# A nanobody interface on the chemoreceptor deamidase CheD

The surface of CheD covered by this nanobody combines a hydrophobic patch of strand and loop residues, a loop bearing methionines and a tyrosine, and a stretch leading into a helix. The target is a probable chemoreceptor glutamine deamidase from Marivirga, possibly a single domain of it. All structures here are computed, and each gain or loss of binding is a prediction rather than a measurement.

Target sequence: MEMLELILKEHFVHPGMLRVSRFKEIIWTVLGSCVAVVLHDKENKYSGMNHFMLPYWNQKDAPTEMYGDIATERLIKKFEAMGSKIENLEARIVGGSEQINKTFEIGKKNVAVAEKILSTYKIKVVGRQTGGASGRKLKLLTHSGKLFIKNLN

Starting nanobody: QVQLVESGGGLVQAGGSLRLSCAASGFRSFVWRMEWYRQAPGKEREGVSANFGGGHGTRYADSVKGRFTISRDNAKNTVYLQMNSLKPEDTAVYYCNVGAFDAVAKTGQYWGQGTQVTVSA

The two are predicted to dock like this:
Amino acid sequence: MEMLELILKEHFVHPGMLRVSRFKEIIWTVLGSCVAVVLHDKENKYSGMNHFMLPYWNQKDAPTEMYGDIATERLIKKFEAMGSKIENLEARIVGGSEQINKTFEIGKKNVAVAEKILSTYKIKVVGRQTGGASGRKLKLLTHSGKLFIKNLN
Amino acid sequence: QVQLVESGGGLVQAGGSLRLSCAASGFRSFVWRMEWYRQAPGKEREGVSANFGGGHGTRYADSVKGRFTISRDNAKNTVYLQMNSLKPEDTAVYYCNVGAFDAVAKTGQYWGQGTQVTVSA
């Protein structure tokens, strides 16, 4: 059976969702001021990502994965629940562009919360594609942790 | 075709009120973010207020906190900006911006044509 005949399943990650997969597949999303944290377990060879829109839970509304502090911690906990050890996790941070106007700084704040949570867990950040004015499309090969990023106009 | 239509602008005296509306149509997916921006002549467009759908809160520029209130009618895909205690410095064209999440190929921001607000002394 030829490898070129295989079609990898693709799974889109909406704002407020996360996905972690031990199957060989593609997880993808599109980001403006939102941020995706990508985790790869280099020992067990699987990956996942989140997609959050707001930096910190406001302590009034439901604590969902729309908030960067909640979403990033839950992504880490998902890997732990699936058998990962923290020392084997590598992170990448993508997104957080500032749109036409920087008044709210949502993109910058989203990147900052991802950095803080990952640092708290002592997870090594091995790559960053953050800031700027352009949106991004990213695709994650879950088995290898390889990440493809295209800037959008 | 996606369209945003702002309305509710006009001429008011300082201390007065206006309510702006932005009706969004043509979106195939949930609109997560609806925002108001403004641009005075010769100045850069600046953010005024944001509503993050699904109950994820609101944001305001410091210059309008306590005077402006953003609200949203999800059934109509319409966002409102209640502007109270208006000042001459609030004079600008007000624009609605929407961050709708339309799959793969269309991640651009959507803008309306704007509505003029003029506040006289």

Residues are numbered sequentially along each chain, without an antibody numbering scheme. Every edit is to the binder, and each mutant is built on and compared with the current lead, initially the starting nanobody.

## CDR3 and the hydrophobic patch

With Ala103Arg + Gln109Phe, predicted affinity increases, making this mutant the current lead. Arg103 reaches target Phe12, where alanine made no steady contact. Phe109 trades glutamine's contact with target Gln99 for Val30, Leu31 and Gly32, while binder Phe101 releases Val30. Both new side chains plausibly bury more nonpolar surface.

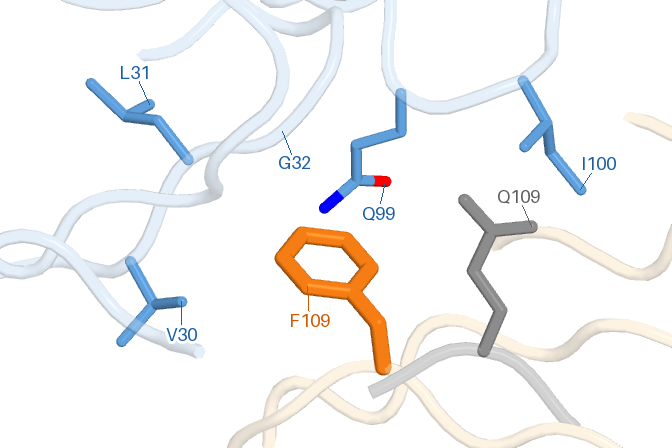
Gln109Phe near target Val30, Leu31, Gly32, Gln99 and Ile100, with the old side chain gray, the new one orange and target residues blue. Dashes in these pictures mark polar contacts in a single prediction; the text goes by what most predictions agree on, which may be fewer bonds.

Lys106Gly + Gly108Val is predicted to be helpful and is carried forward. Neither original residue holds the target steadily, nor does Val108, and Gly106 only grazes target Val30 and Leu152. The pose shifts: binder Phe109 gains target Ile100, while contacts with target His14, Val30 and Met53 are lost elsewhere. Moving a flexible glycine may reshape CDR3, but the contacts alone do not explain the gain.

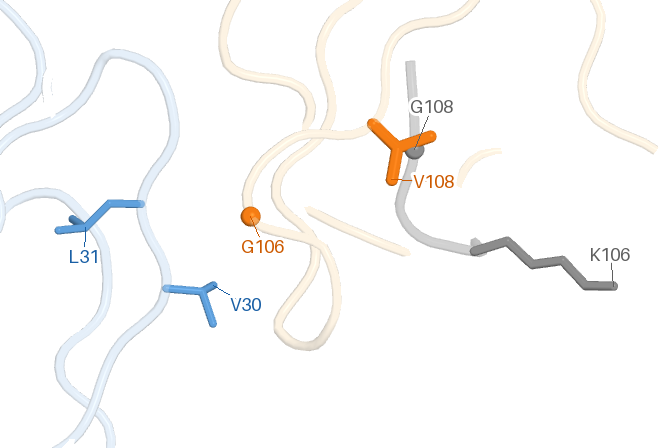
Lys106Gly + Gly108Val near target Val30 and Leu31, with the old binder laid onto the new pose.

Phe52Val + Arg103Val + Phe109Met makes the nanobody far less likely to bind, by the model, and yields no reliable pose. In the current lead, Phe52 rests on target Leu54 and Ile106, Arg103 on Phe12 and Trp28, and Phe109 on Gln99 and Ile100. The edits may weaken several supports at once.

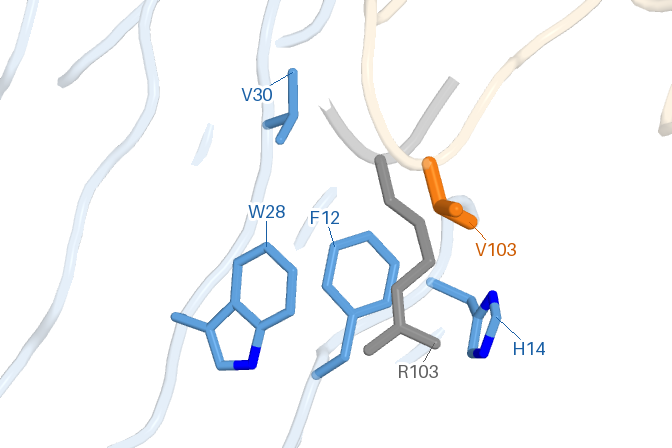
Arg103Val near target Phe12, His14, Trp28 and Val30.

For Phe52Val + Arg103Leu, predicted affinity decreases sharply, again without a dependable pose. Keeping binder Phe109 is therefore not enough. Valine may be too short to reach target Leu54, and leucine lacks the flat, charged group that arginine can offer to target Phe12 and Trp28.

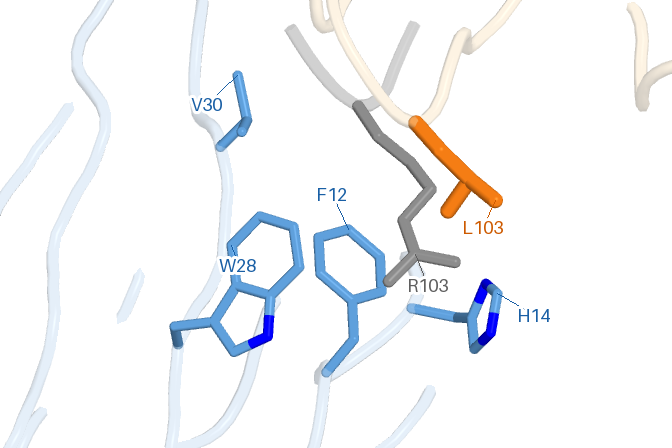
Arg103Leu near target Phe12, His14, Trp28 and Val30.

## The framework face and the CDR3 tip

Gly47Thr + Ala50Phe is predicted to be very harmful. Framework Thr47 touches target Phe104 but loses glycine's backbone hydrogen bond to Thr103. In CDR2, Phe50 extends alanine's contact with target Phe104 to Ile106. Binder His56 gains target Tyr67, while binder Tyr37 leaves Ile100. The added bulk may disturb a close fit.

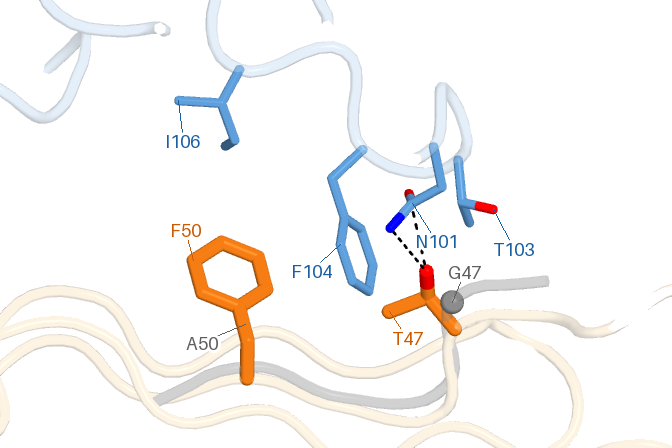
Gly47Thr + Ala50Phe near target Asn101, Thr103, Phe104 and Ile106.

Asp102Ile + Ala105Leu + Gly106Arg brings a large decrease in predicted affinity, and the complex cannot be modelled with confidence. The original CDR3 residues only brush target Val30 or Leu152. Their small size, or their influence on loop shape, may matter more than those light contacts.

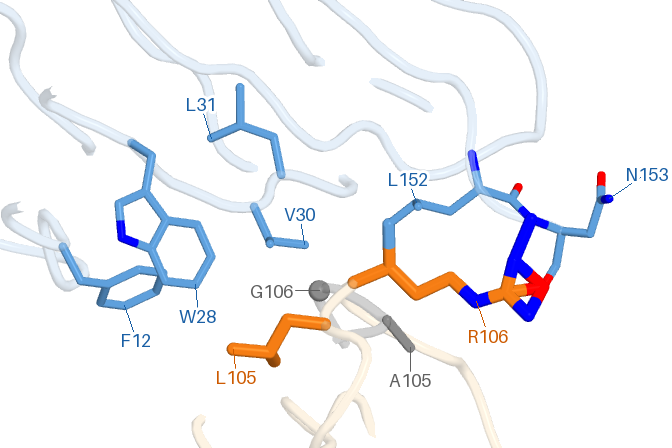
Ala105Leu + Gly106Arg near target Phe12, Trp28, Val30, Leu31 and Leu152.

By the model, Gly47His + Arg103Trp is much less likely to bind. No trustworthy pose emerges, so new contacts are unknown. Rigid rings replace both the glycine bonded to target Thr103 and the flexible arginine lying on Phe12 and Trp28, and either could fit poorly.

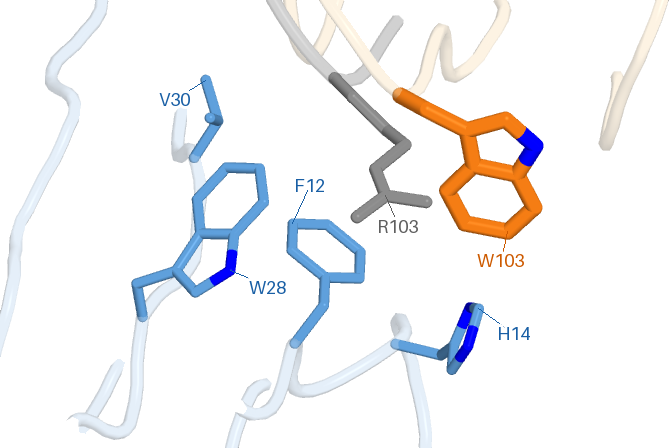
Arg103Trp near target Phe12, His14, Trp28 and Val30.

Predicted affinity decreases with Phe101Thr + Val104Trp. Binder Phe101 spans target Phe12, Pro15, Val30 and His51, whereas threonine keeps only Val30. Trp104 offers no steady contact to replace valine's light touch on target Val30 and Leu152. The lost ring at binder position 101 is a likely cause.

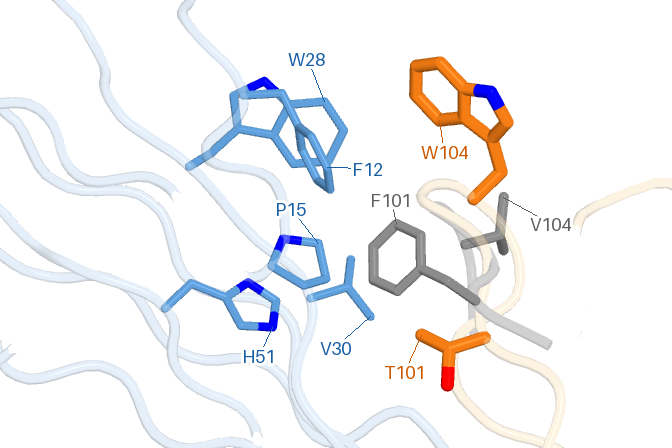
Phe101Thr + Val104Trp near target Phe12, Pro15, Trp28, Val30 and His51.

The model finds Gly106Phe + Phe109Asp harmful to binding. Phe106 settles against target Val30 and Leu152, which glycine only grazed. Asp109 forms a backbone hydrogen bond with target Gln99 and a salt bridge with Lys102, but gives up Ile100. Target Lys102 also engages binder Glu35 and Asn97 and approaches the like-charged binder Arg33, while binder Tyr37 loses target Ile100 and Asn101. The polar gains apparently fail to repay the lost packing.

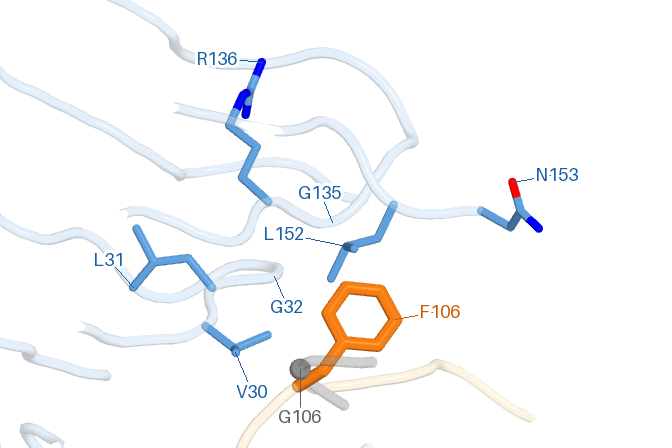
Gly106Phe near target Val30, Leu31, Gly32 and Leu152.

## CDR2 and neighbouring contacts

Ala50Leu + Phe52Tyr increases predicted affinity and becomes the current lead. Leu50 keeps target Phe104 and adds Ile106, while Tyr52 retains target Leu54 and exchanges Ile106 for Tyr67. Binder Arg33 gains target Ile106, binder His56 gains Lys60, and the backbone of binder Gly54 bonds to Asp61. Phe50 reached the same residues as Leu50 in a mutant that fared badly, so side-chain shape or the accompanying edits presumably make the difference.

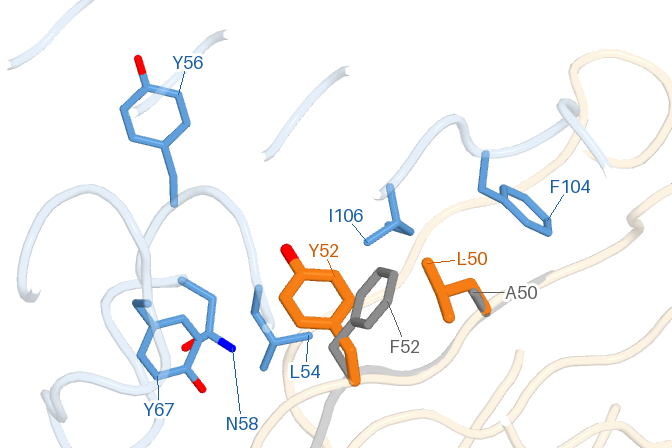
Ala50Leu + Phe52Tyr near target Leu54, Tyr67, Phe104 and Ile106, with the old binder laid onto the new pose.

Gly54Leu + Phe101Tyr is less likely to bind, by the model. Tyr101 preserves the ring's packing and adds a hydrogen bond to the target's Val30 backbone. Binder Leu54, however, loses glycine's bond to target Asp61 and finds no steady partner. The pose shifts, gaining target Met66 but shedding contacts with Lys60, Tyr67 and Ile106, which suggests that CDR2 is unsettled.

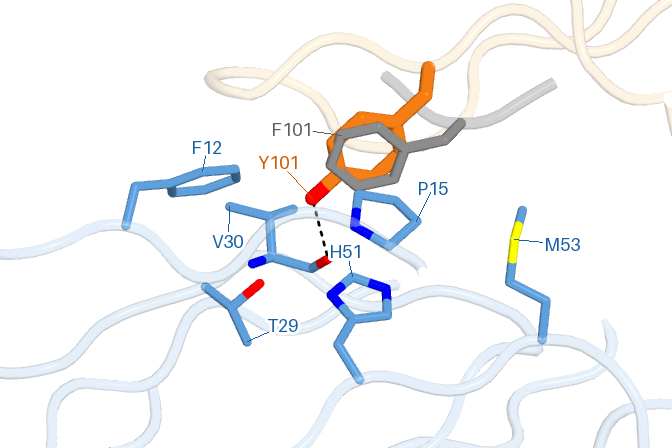
Phe101Tyr near target Phe12, Pro15, Val30 and His51.

Gly47Glu + Val104Trp causes a steep fall in predicted affinity. Glu47 hydrogen-bonds to target Thr103 in place of glycine's backbone bond and touches Asn101 and Phe104, while Trp104 reaches target Trp28. CDR2 rearranges, gaining some contacts but losing target Lys60 and Asp61. The larger side chains may be accommodated at that loop's expense.

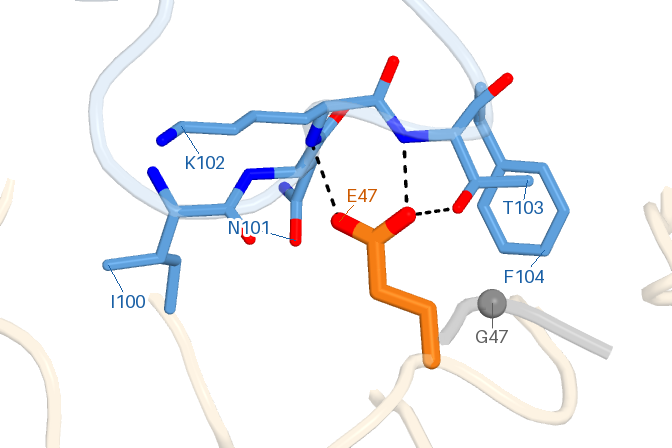
Gly47Glu near target Ile100, Asn101, Lys102, Thr103 and Phe104.

## The loop glycines and the rim of the interface

Gly54Ala + Gly106Met is predicted to be severely harmful, leaving no credible pose. In the current lead, Gly54 bonds to target Asp61 and Gly106 skims target Val30, Leu31, Gly32 and Leu152. Either site may need glycine's small size or backbone freedom.

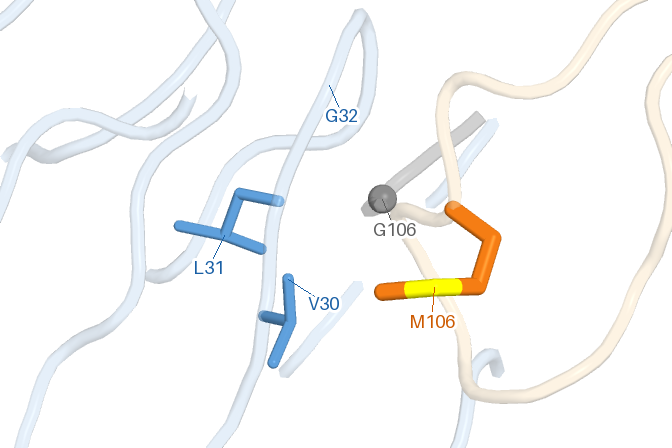
Gly106Met near target Val30, Leu31 and Gly32.

With Arg103Tyr + Gly106Thr, modelled binding becomes far less likely. Tyr103 does not hold target Phe12 or Trp28 as arginine does, and Thr106 only brushes Val30. In the shifted pose, binder Tyr52 gains target Met53 but loses Tyr67, and binder Arg33 and Leu50 leave Ile106. An aromatic ring alone does not appear to secure the aromatic patch.

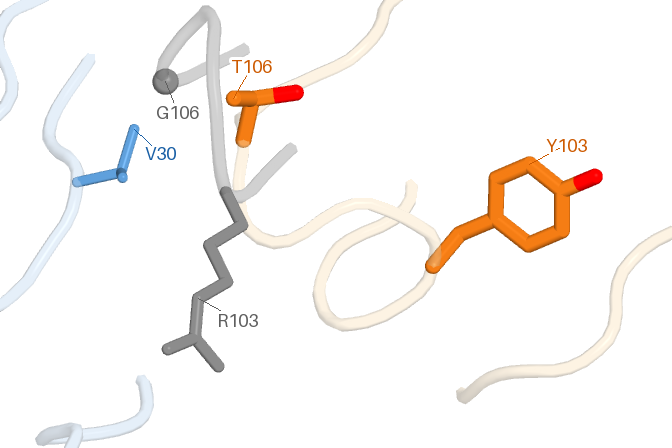
Arg103Tyr + Gly106Thr near target Val30, with the old binder laid onto the new pose.

Predicted affinity increases with Ser49Ala + Val104Glu + Thr107Glu, which becomes the current lead. Framework Ala49 and CDR3 Glu104 keep their predecessors' faint contacts. Where threonine only skimmed the target, Glu107 hydrogen-bonds to both the backbone and side chain of target Ser33. Binder Arg33 also gains target Leu54. The longer carboxylate at 107 is the most evident explanation, though it is not tested alone.

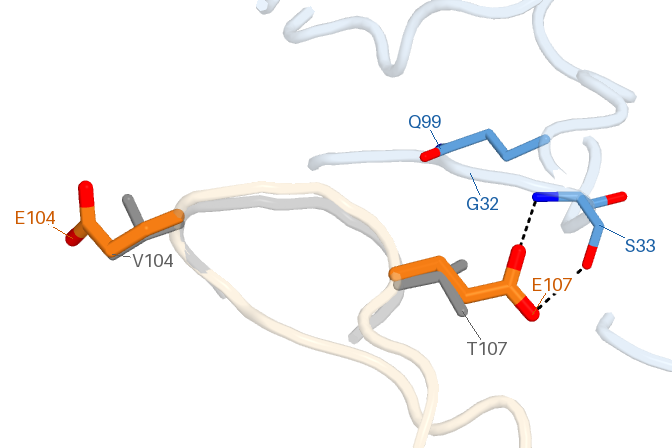
Val104Glu + Thr107Glu near target Gly32, Ser33 and Gln99.

Tyr52Phe + Phe109Arg is predicted to be strongly harmful. Phe52 keeps target Leu54 but exchanges Asn58 and Tyr67 for Ile106, while Arg109 retains only target Ile100, losing Gln99. Binder Trp32, Arg33 and Gly54 lose target Met66, Leu54 and Asp61, respectively. Phenylalanine at 52 served in earlier leads, so suspicion falls on the charge at 109 or on the combination.

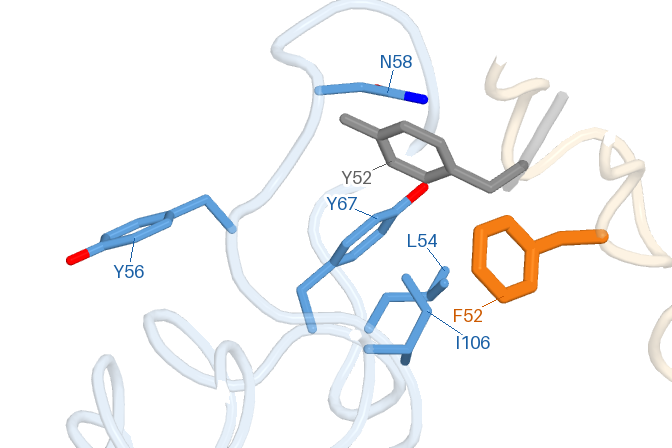
Tyr52Phe near target Leu54, Tyr56, Asn58, Tyr67 and Ile106.

## The complete interface

The best design carries Ser49Ala + Ala50Leu + Phe52Tyr + Ala103Arg + Val104Glu + Lys106Gly + Thr107Glu + Gly108Val + Gln109Phe. Its predicted affinity is far above that of the start, and its interface is modelled with confidence.

Final nanobody: QVQLVESGGGLVQAGGSLRLSCAASGFRSFVWRMEWYRQAPGKEREGVALNYGGGHGTRYADSVKGRFTISRDNAKNTVYLQMNSLKPEDTAVYYCNVGAFDREAGEVFYWGQGTQVTVSA

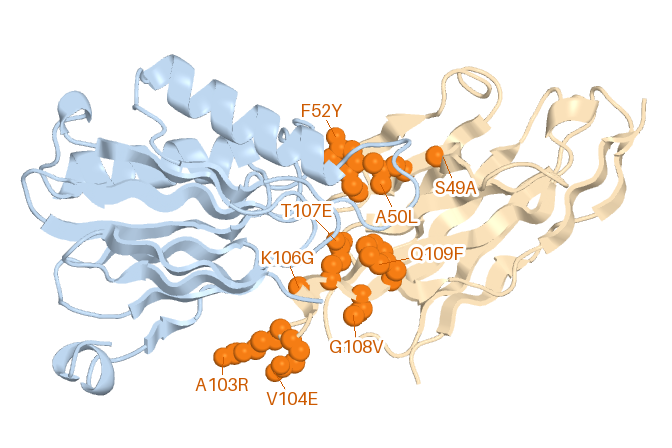
The whole final complex, with the target pale blue, the binder pale orange and side chains that differ from the start as orange spheres.

Because edits always come in groups, preferences at single positions remain inferences. In CDR3, the predictions favor an aromatic ring at 101 against target Phe12, Pro15, Val30 and His51, and arginine at 103 against Phe12 and Trp28. They also favor glutamate at 107 for target Ser33 and phenylalanine at 109 for Gln99 and Ile100. In CDR2, they favor leucine at 50 on target Phe104 and tyrosine at 52 against Leu54, Asn58 and Tyr67. Binder Trp32, Arg33, Tyr37, Arg45, His56, Arg59 and Trp111 contribute throughout the final interface but are never varied.

The predictions argue against replacing the binder's glycines at 47, 54 and 106, shrinking its rings at 52 and 101, substituting Arg103, or placing tryptophan at 104 or a charge at 109. Overall, they favor nonpolar packing that leaves the backbone free to approach target Thr103 and Asp61, and added contacts bring no predicted benefit when that fit is lost.